Researcher: A histidine stands out at this site on the target, a SET domain-containing protein-lysine N-methyltransferase, alongside a loop with several hydrophobic side chains.

The target sequence is: MNKDIIVKKSKINKKGVFAARDFNKGEVVLKWNPKILEKSEVQKLKDSQKHYLYENGKDKYFLMQSPEKFVNHSCEANTQVKNSCDVAVRDIKKGEEITSDYGKGGSISFVCQCGSKNCRGVIK

The starting minibinder, 92 residues long, is: GNGRRMLVNELAPRVAREILRVIKTGEARYVEMPGGYRIRIVQFGDVVQLELRRDDEIKARIAIPINERLEEESEARRRAKLALTFLLEQLQ

Co-folded model of the target and the binder:
């Protein structure tokens, strides 16, 4: 159990990841522990699972697990992805939602509901 | 161009109402379109997926994450407009 974060109801999506303590800029907020899949296994996934699939462009397929699968996209995210981790790009206070800029929408494009001023609308 | 924008504006209220029905019932819904296309609206876990289809083949798809605001008709319409704009842009 990761004591530094909590999964609960989000204004962005049904669930989100929230800071359970303060984080400094540059801290690892969450280290991913995905299920690593081969291409043939990806083809067998249910559509509901494909929303949690991350492809990093090197033929690696990560099926995101709890809690990382609940880290929502924001166009003004407070983390960035680095070495399979969500890393703070600024100080984050306890109680803030942890968000990442997905860059691309992964396997399926989505309508962004982050609420940021400069929201891109659709993440492709 | 202009025809796509008009079609999006016509469809968005209908698609929004069907999104709300899908969220309430869990049952997939369809919205008919010109040219033999239709939009299948289906819930997968915490998203509603919109699938632009022709001849039972998915030509494009997009997800709308479900949150409390999506249950409001005006928000559902706004999100539907974004989704439809994206879907129709995928047609050449």
């Amino acid at each position: 159990m990761n004591k530094d974060i909590i999964v609960k109801k989000s204004k962005i999506n049904k669930k989100g990841v929230f800071a359970a303590r303060d984080f400094n800029k540059g801290e690892v907020v969450l280290k991913w522990n995905p299920k690593i899949l081969e291409k043939s296994e990806v083809q067998k996934l249910k559509d509901s699972q494909k929303h949690y699939l991350y492809e990093n462009g090197k033929d690696k397929y990560f099926l995101m697990q709890s809690p990382e699968k609940f880290v929502n996209h924001s166009c003004e995210a407070n983390t960035q992805v680095k070495n399979s981790c969500d890393v703070a790009v600024r100080d984050i206070k306890k109680g803030e939602e942890i968000t990442s800029d997905y860059g691309k929408g992964g396997s399926i494009s989505f309508v962004c509901q982050c609420g940021s001023k400069n929201c891109r609308g659709v993440i492709k | 161009g202009n025809g796509r924008r008009m079609l999006v504006n016509e469809l968005a209220p209908r698609v929004a109402r069907e999104i709300l029905r899908v969220i309430k019932t869990g049952e997939a819904r369809y919205v008919e379109m010109p040219g033999g296309y239709r939009i299948r609206i289906v819930q997968f876990g915490d998203v509603v997926q919109l699938e632009l289809r022709r001849d039972d083949e998915i030509k494009a798809r997009i997800a709308i994450p479900i949150n409390e605001r999506l249950e409001e008709e005006s928000e559902a319409r706004r999100r539907a407009k974004l989704a439809l704009t994206f879907l129709l842009e995928q047609l050449q």

How do they meet?

Modeller: That histidine, the target's His51, touches Val47 and Gln49 on the binder's third strand. The binder's fourth strand pairs with the backbone of target Ser109 and Val111, the following loop reaches target Lys9 and Lys11 through Lys14, and the second helix covers target Val111 and Val122. These structures, and every gain, loss or lack of change we discuss, are computed estimates rather than measurements.

Researcher: The first step swaps binder glutamate 10 to lysine, glutamine 49 to glutamate and arginine 79 to phenylalanine. What happens?

Modeller: It is predicted to be neutral, so the starting design stays. Position 10 has no lasting target contact. Glu49 trades a hydrogen bond with target His51 for contact with Ile108. Phe79 still lies against target Val111 and Gln113 but loses the hydrogen bond to Gln113, while binder Asn67 and Arg69 gain bonds to that residue, perhaps compensating.

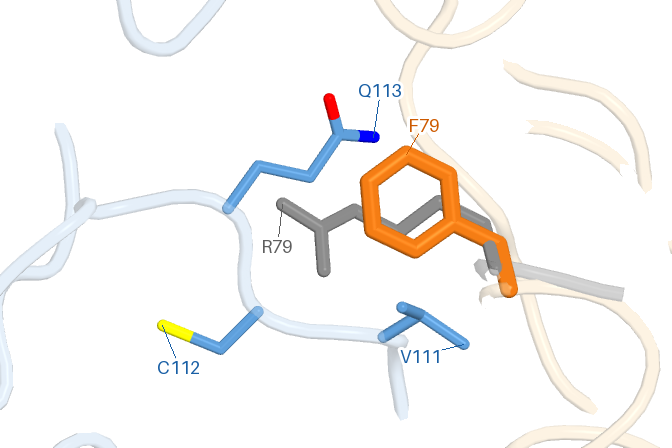
Arginine 79 to phenylalanine near target Val111 and Gln113, with the old side chain gray, the new one orange and target residues blue. Throughout, dashed lines are the polar contacts of just the one model drawn; a bond that most other predictions lack is treated as absent in the text.

Researcher: What about phenylalanine 44 to tryptophan, isoleucine 62 to leucine and asparagine 67 to serine?

Modeller: That set is predicted to be deleterious. Trp44 loses target Ser48, Leu62 loses target Phe110, and Ser67 gives up hydrogen bonds to the target backbone at Lys11 and Ile12. Any of these could be responsible.

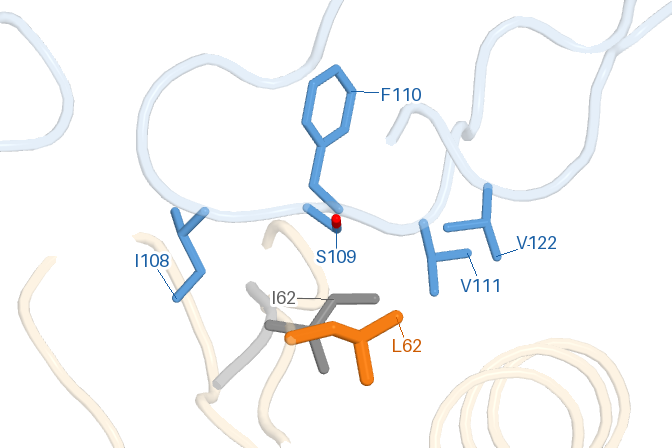
Isoleucine 62 to leucine beside target Ser109, Phe110, Val111 and Val122.

Researcher: And phenylalanine 44 to tyrosine alone?

Modeller: The prediction is neutral, and the swap is not kept. This second-strand ring still rests on target Asp47 and Ser48, adding a hydrogen bond to Asp47 that may merely replace one with water.

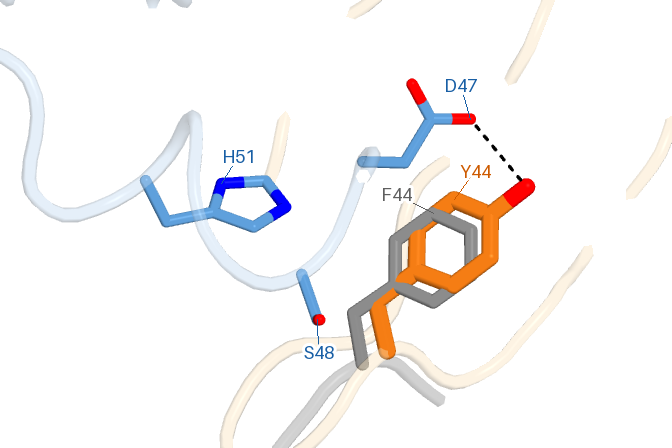
Phenylalanine 44 to tyrosine beside target Asp47, Ser48 and His51.

Researcher: Suppose phenylalanine 44 to tyrosine comes with alanine 63 to tyrosine.

Modeller: The pair is predicted to be beneficial and gives the best design so far. On the fourth strand, Tyr63 retains alanine's backbone pairing and lays its ring against target His51, Ile108 and Phe110. Since Tyr44 alone is neutral, the gain probably comes from Tyr63 covering surface that a methyl group cannot reach.

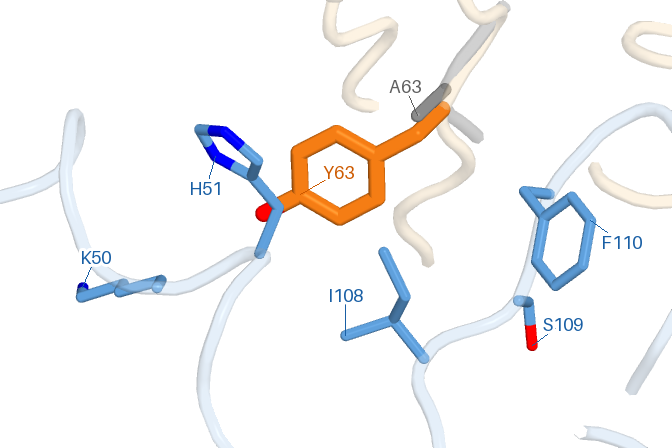
Alanine 63 to tyrosine among target His51, Ile108 and Phe110.

Researcher: From there, what of tyrosine 44 to lysine, tyrosine 63 to alanine and proline 65 to glutamate?

Modeller: Together they are predicted to be strongly deleterious. The binder cannot be placed reliably, so its new contacts are unknown. The step removes both tyrosine rings and a proline that touches target Asn13 and Gln113, and their effects cannot be separated.

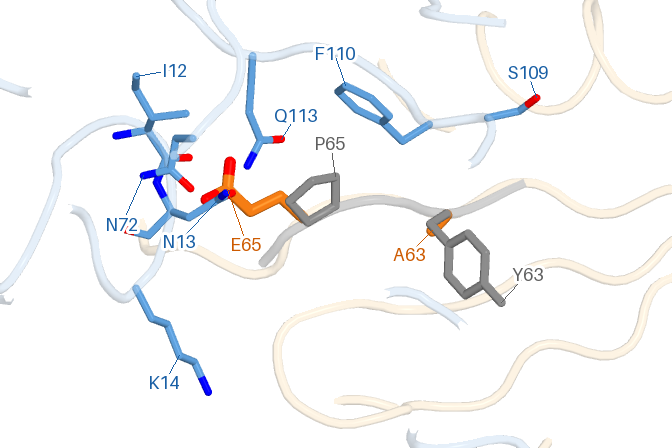
Tyrosine 63 to alanine and proline 65 to glutamate, laid onto the earlier design's pose near target Asn13, Phe110 and Gln113.

Researcher: How do glutamine 49 to aspartate and arginine 61 to valine fare?

Modeller: They are predicted to be neutral, and neither is adopted. Asp49 restores the hydrogen bond to target His51 that Gln49 no longer makes in the Tyr63 design. Val61 removes a positive charge near target Lys50 and touches Ile108. These apparently favorable contacts do not explain the unchanged result.

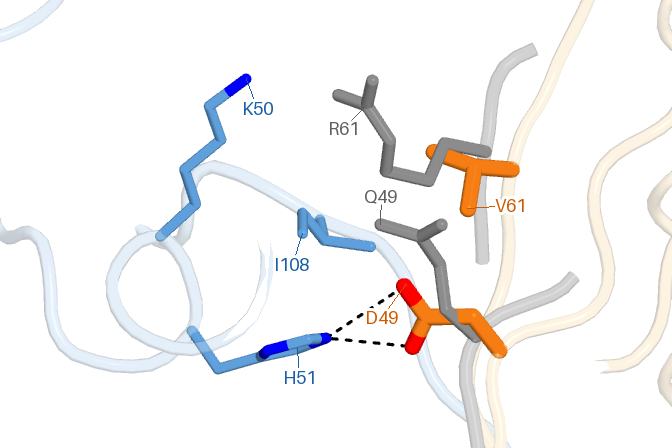
Arginine 61 to valine and glutamine 49 to aspartate near target Lys50, His51 and Ile108.

Researcher: Take glutamate 27 to arginine, valine 47 to asparagine and glutamine 49 to aspartate.

Modeller: This step is predicted to be strongly beneficial, and all three swaps carry forward. Asn47 touches target His51 as valine does, while Asp49 adds a hydrogen bond to it. Small polar neighbors may suit the histidine's ring nitrogens. Arg27, in a loop, has no stable target contact, but no swap can take sole credit here.

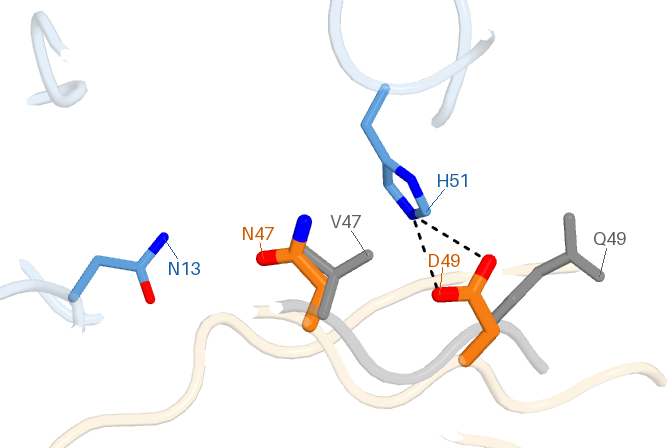
Valine 47 to asparagine and glutamine 49 to aspartate near target Asn13 and His51.

Researcher: What follows from tyrosine 63 to leucine with isoleucine 64 to tyrosine?

Modeller: A strongly deleterious effect is predicted. Leu63 preserves the backbone pairing but no longer nestles against target Ser109. Where Ile64 sits against target Val111 and Gln113, Tyr64 only grazes Val111, suggesting that a large ring fits poorly there.

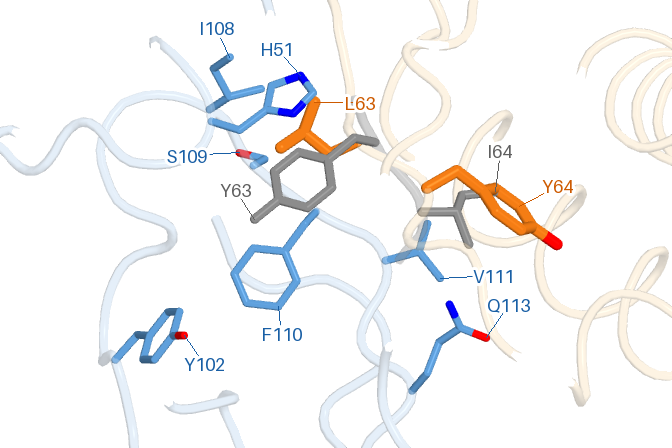
Tyrosine 63 to leucine and isoleucine 64 to tyrosine near target His51, Phe110, Val111 and Gln113.

Researcher: And tyrosine 44 to alanine, asparagine 47 to valine and tyrosine 63 to isoleucine?

Modeller: These too are predicted to be strongly deleterious. Ala44 loses target Ser48, and Ile63 loses its packing against target Ser109. Val47 still touches target His51, but binder Asp49 stops hydrogen bonding to it. The cost may be spread across these places.

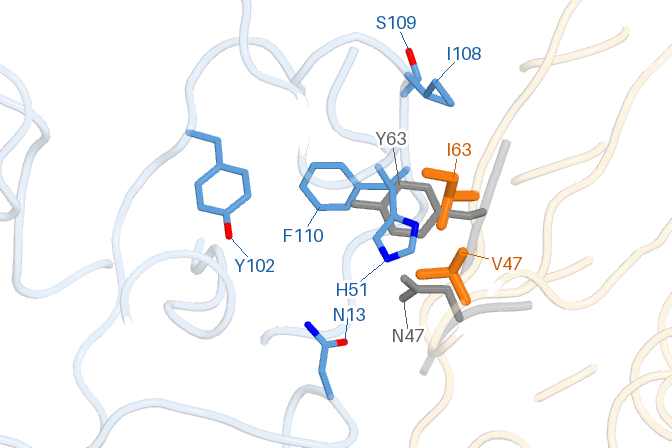
Tyrosine 63 to isoleucine and asparagine 47 to valine near target His51, Ile108 and Phe110.

Researcher: What does arginine 79 to serine do?

Modeller: It is predicted to be beneficial and joins the best design so far. The arginine, on the second helix, lies across target Val111 and Gln113 and bonds to the Cys112 backbone. Serine instead hydrogen bonds to target Gln113, as binder Glu75 now does, while binder Asn67 and Arg69 gain bonds to the target backbone at Ile12 and Lys11, respectively. A small polar residue may let its neighbors settle closer.

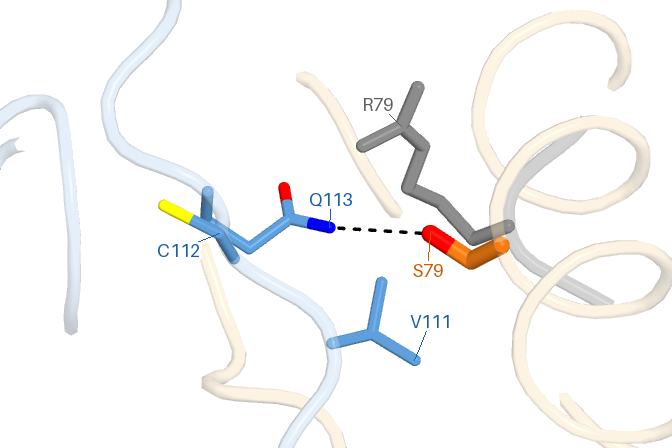
Arginine 79 to serine beside target Val111, Cys112 and Gln113.

Researcher: Further along that helix, what about phenylalanine 86 to tryptophan?

Modeller: That is predicted to be neutral, so Phe86 stays. Either ring meets target Ser109, Val122 and Lys124, and the larger one finds no new partner.

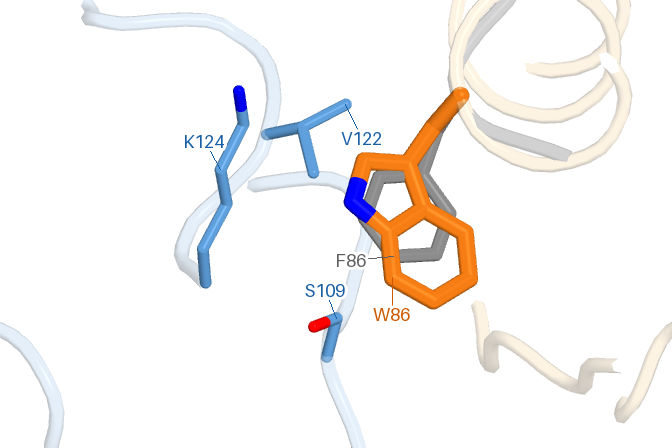
Phenylalanine 86 to tryptophan beside target Ser109, Val122 and Lys124.

Researcher: Consider tyrosine 63 to phenylalanine, isoleucine 66 to alanine and arginine 69 to serine.

Modeller: The combination is predicted to be deleterious. Phe63 keeps most of tyrosine's contacts, except the packing with target Ser109. In the binder loop, Ala66 loses backbone hydrogen bonds with target Asn13 and Lys14, and Ser69 loses bonds to target Lys11 and Gln113. A looser loop is a plausible cause, though the missing hydroxyl could contribute.

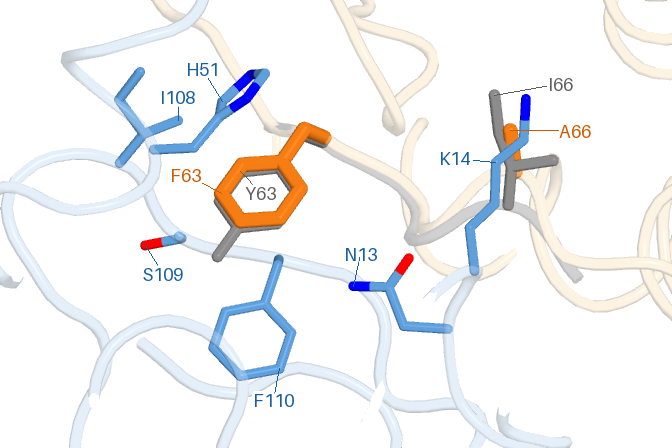
Tyrosine 63 to phenylalanine and isoleucine 66 to alanine near target Asn13, Lys14, His51 and Phe110.

Researcher: How about aspartate 46 to lysine, tyrosine 63 to isoleucine and leucine 82 to proline?

Modeller: The predicted effect is strongly deleterious. Lys46 extends from its loop to additional target residues, Asn13, Tyr52 and Phe70, but Ile63 again sheds packing with target Ser109. Pro82 loses most of leucine's contact with target Val111, Gly121 and Val122, and may also distort the binder's helix, since proline cannot donate a backbone hydrogen bond.

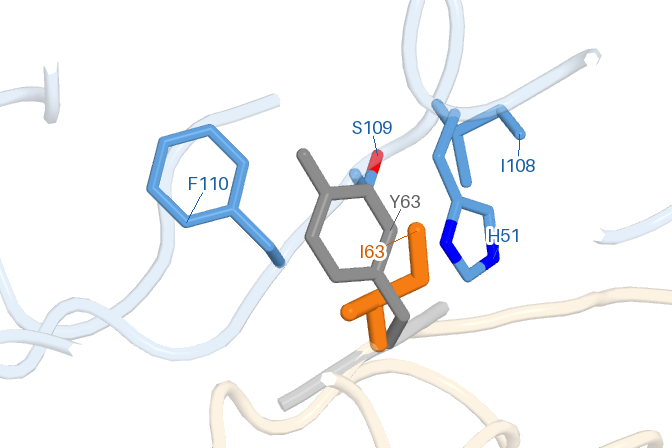
Tyrosine 63 to isoleucine among target His51, Ile108, Ser109 and Phe110.

Researcher: And glutamine 43 to glutamate with alanine 83 to tyrosine?

Modeller: This pair is predicted to be strongly deleterious. Glu43 gains a salt bridge with target Lys14 and Tyr83 presses against target Val111, yet binder Glu75 and Arg78 lose their hydrogen bonds to target Gln113 and Cys112. The bulky ring may displace the helix, although it is not tested alone.

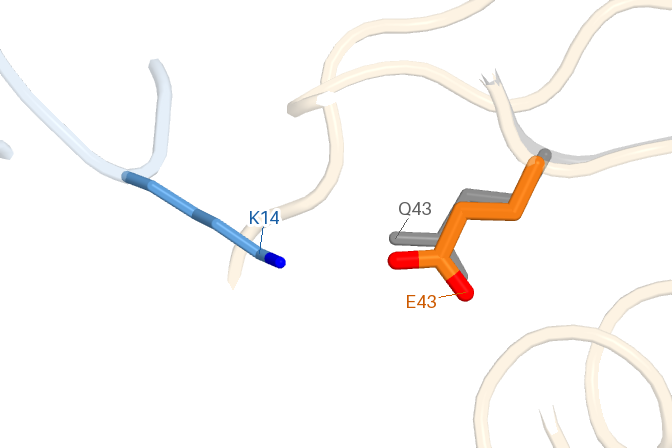
Glutamine 43 to glutamate beside target Lys14.

Researcher: What comes of glycine 35 to aspartate and aspartate 49 to glutamate?

Modeller: They are predicted to be strongly deleterious. Glu49 keeps the charge but loses its hold on target His51, so length appears to matter. Position 35 makes no persistent target contact, though replacing a loop glycine could strain the binder's fold.

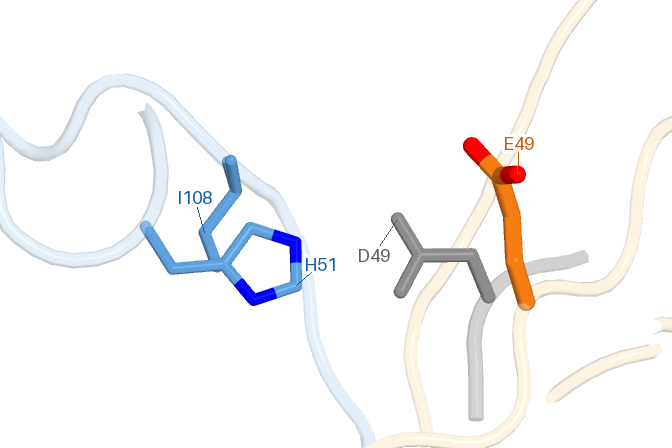
Aspartate 49 to glutamate near target His51 and Ile108.

Researcher: Suppose the swaps are glycine 45 to histidine, aspartate 46 to threonine and leucine 82 to asparagine.

Modeller: That step is predicted to be deleterious. His45 and Thr46 add hydrogen bonds to target Ser48 and Asn13, respectively. However, polar Asn82 loses target Gly121 and Val122, and binder Asn67, Glu75 and Arg78 lose bonds to target Gln113 or Cys112. Those losses may outweigh the gains.

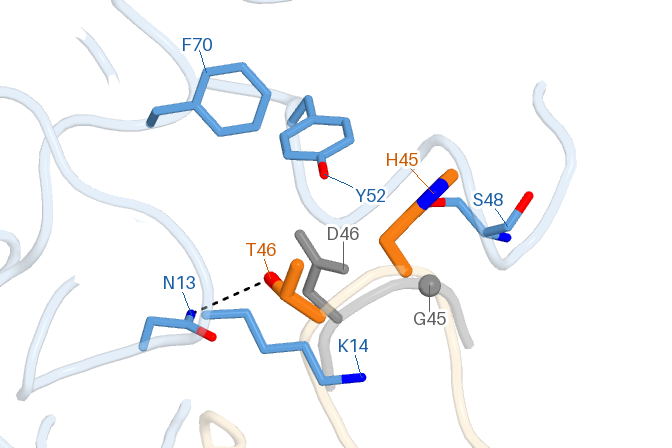
Aspartate 46 to threonine and glycine 45 to histidine near target Asn13, Lys14, Ser48 and Tyr52.

Researcher: What about tyrosine 44 to proline, proline 65 to glutamate and glutamate 75 to alanine?

Modeller: The prediction is strongly deleterious. Pro44 and Glu65 keep their predecessors' partners, and Glu65 even adds hydrogen bonding to target Gln113, while Ala75 loses its own. The contacts hardly explain so large a drop, but proline may disrupt the binder's second strand.

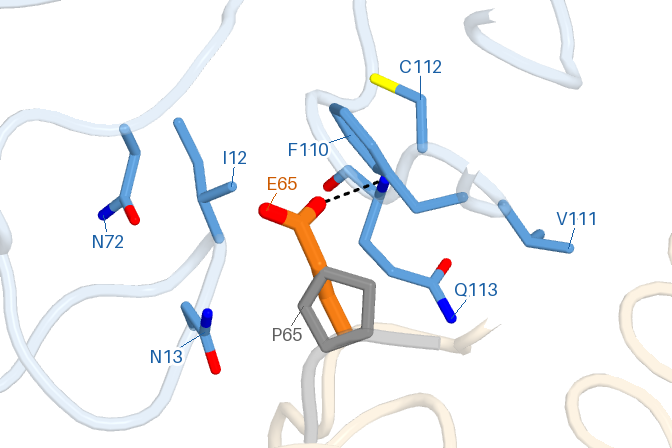
Proline 65 to glutamate near target Asn13, Phe110 and Gln113.

Researcher: And asparagine 47 to glutamine with isoleucine 64 to phenylalanine?

Modeller: Together they are predicted to be strongly deleterious. The longer Gln47 touches target His51 without the hydrogen bond that Asn47 makes in the best design so far. Phe64 keeps target Val111 but loses Gln113. Again a ring at 64 accompanies a large drop, and again another swap could share the blame.

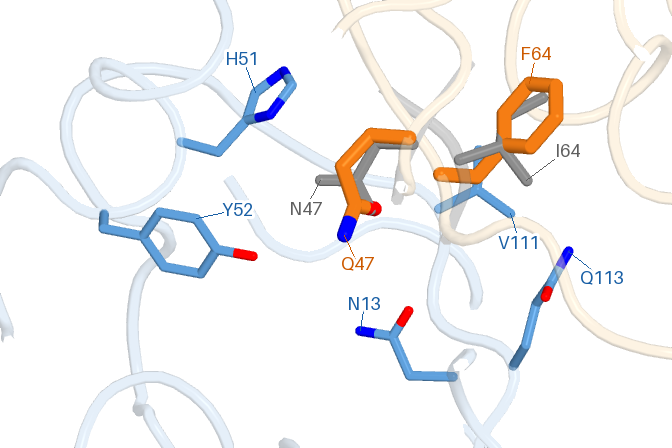
Asparagine 47 to glutamine and isoleucine 64 to phenylalanine near target His51, Val111 and Gln113.

Researcher: What does asparagine 47 to valine do by itself?

Modeller: It is predicted to be deleterious. Valine still touches target His51, but its side chain cannot hydrogen bond, and binder Asp49 loses its bond to the histidine as well. This isolates a contribution from Asn47, which may both engage His51 and help position it for Asp49 in this design.

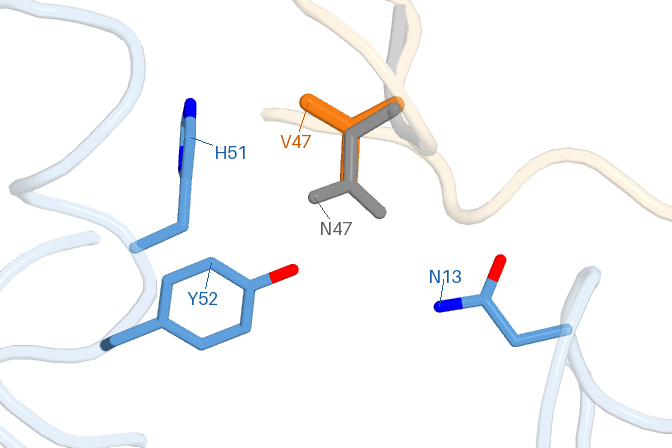
Asparagine 47 to valine beside target Asn13, His51 and Tyr52.

Researcher: Which design is best overall?

Modeller: It is the one carrying Arg27, Tyr44, Asn47, Asp49, Tyr63 and Ser79. It is predicted to be far better than the start, with a confidently modelled interface.

Its sequence is: GNGRRMLVNELAPRVAREILRVIKTGRARYVEMPGGYRIRIVQYGDNVDLELRRDDEIKARIYIPINERLEEESEARRSAKLALTFLLEQLQ

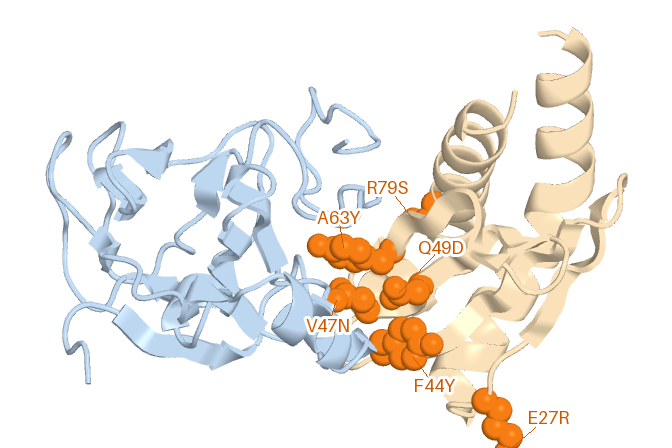
The whole final complex, with the target pale blue, the binder pale orange and side chains that differ from the start as orange spheres.

Researcher: So what does this target want from a binder?

Modeller: The predictions favor a strand paired with the backbone of target Ser109 and Val111, with tyrosine at binder position 63 covering target His51, Ile108 and Phe110, and isoleucines at 62 and 64. Around target His51 they favor short hydrogen-bonding side chains, the binder's Asn47 and Asp49. On the binder's helix they favor small, polar Ser79 beside target Gln113, hydrophobic Leu82, and either phenylalanine or tryptophan at 86. The binder loop from 66 to 69 is best left bonded to the target backbone.

They argue against valine at 47. With less certainty, because the swaps come in groups, they also disfavor longer side chains at 47 and 49, nonaromatic residues at 63, rings at 64 or 83, and proline at 44 or 82. An added salt bridge or hydrogen bond is not enough to improve predicted binding, particularly when it comes with losses at His51, along the paired strand or under the helix.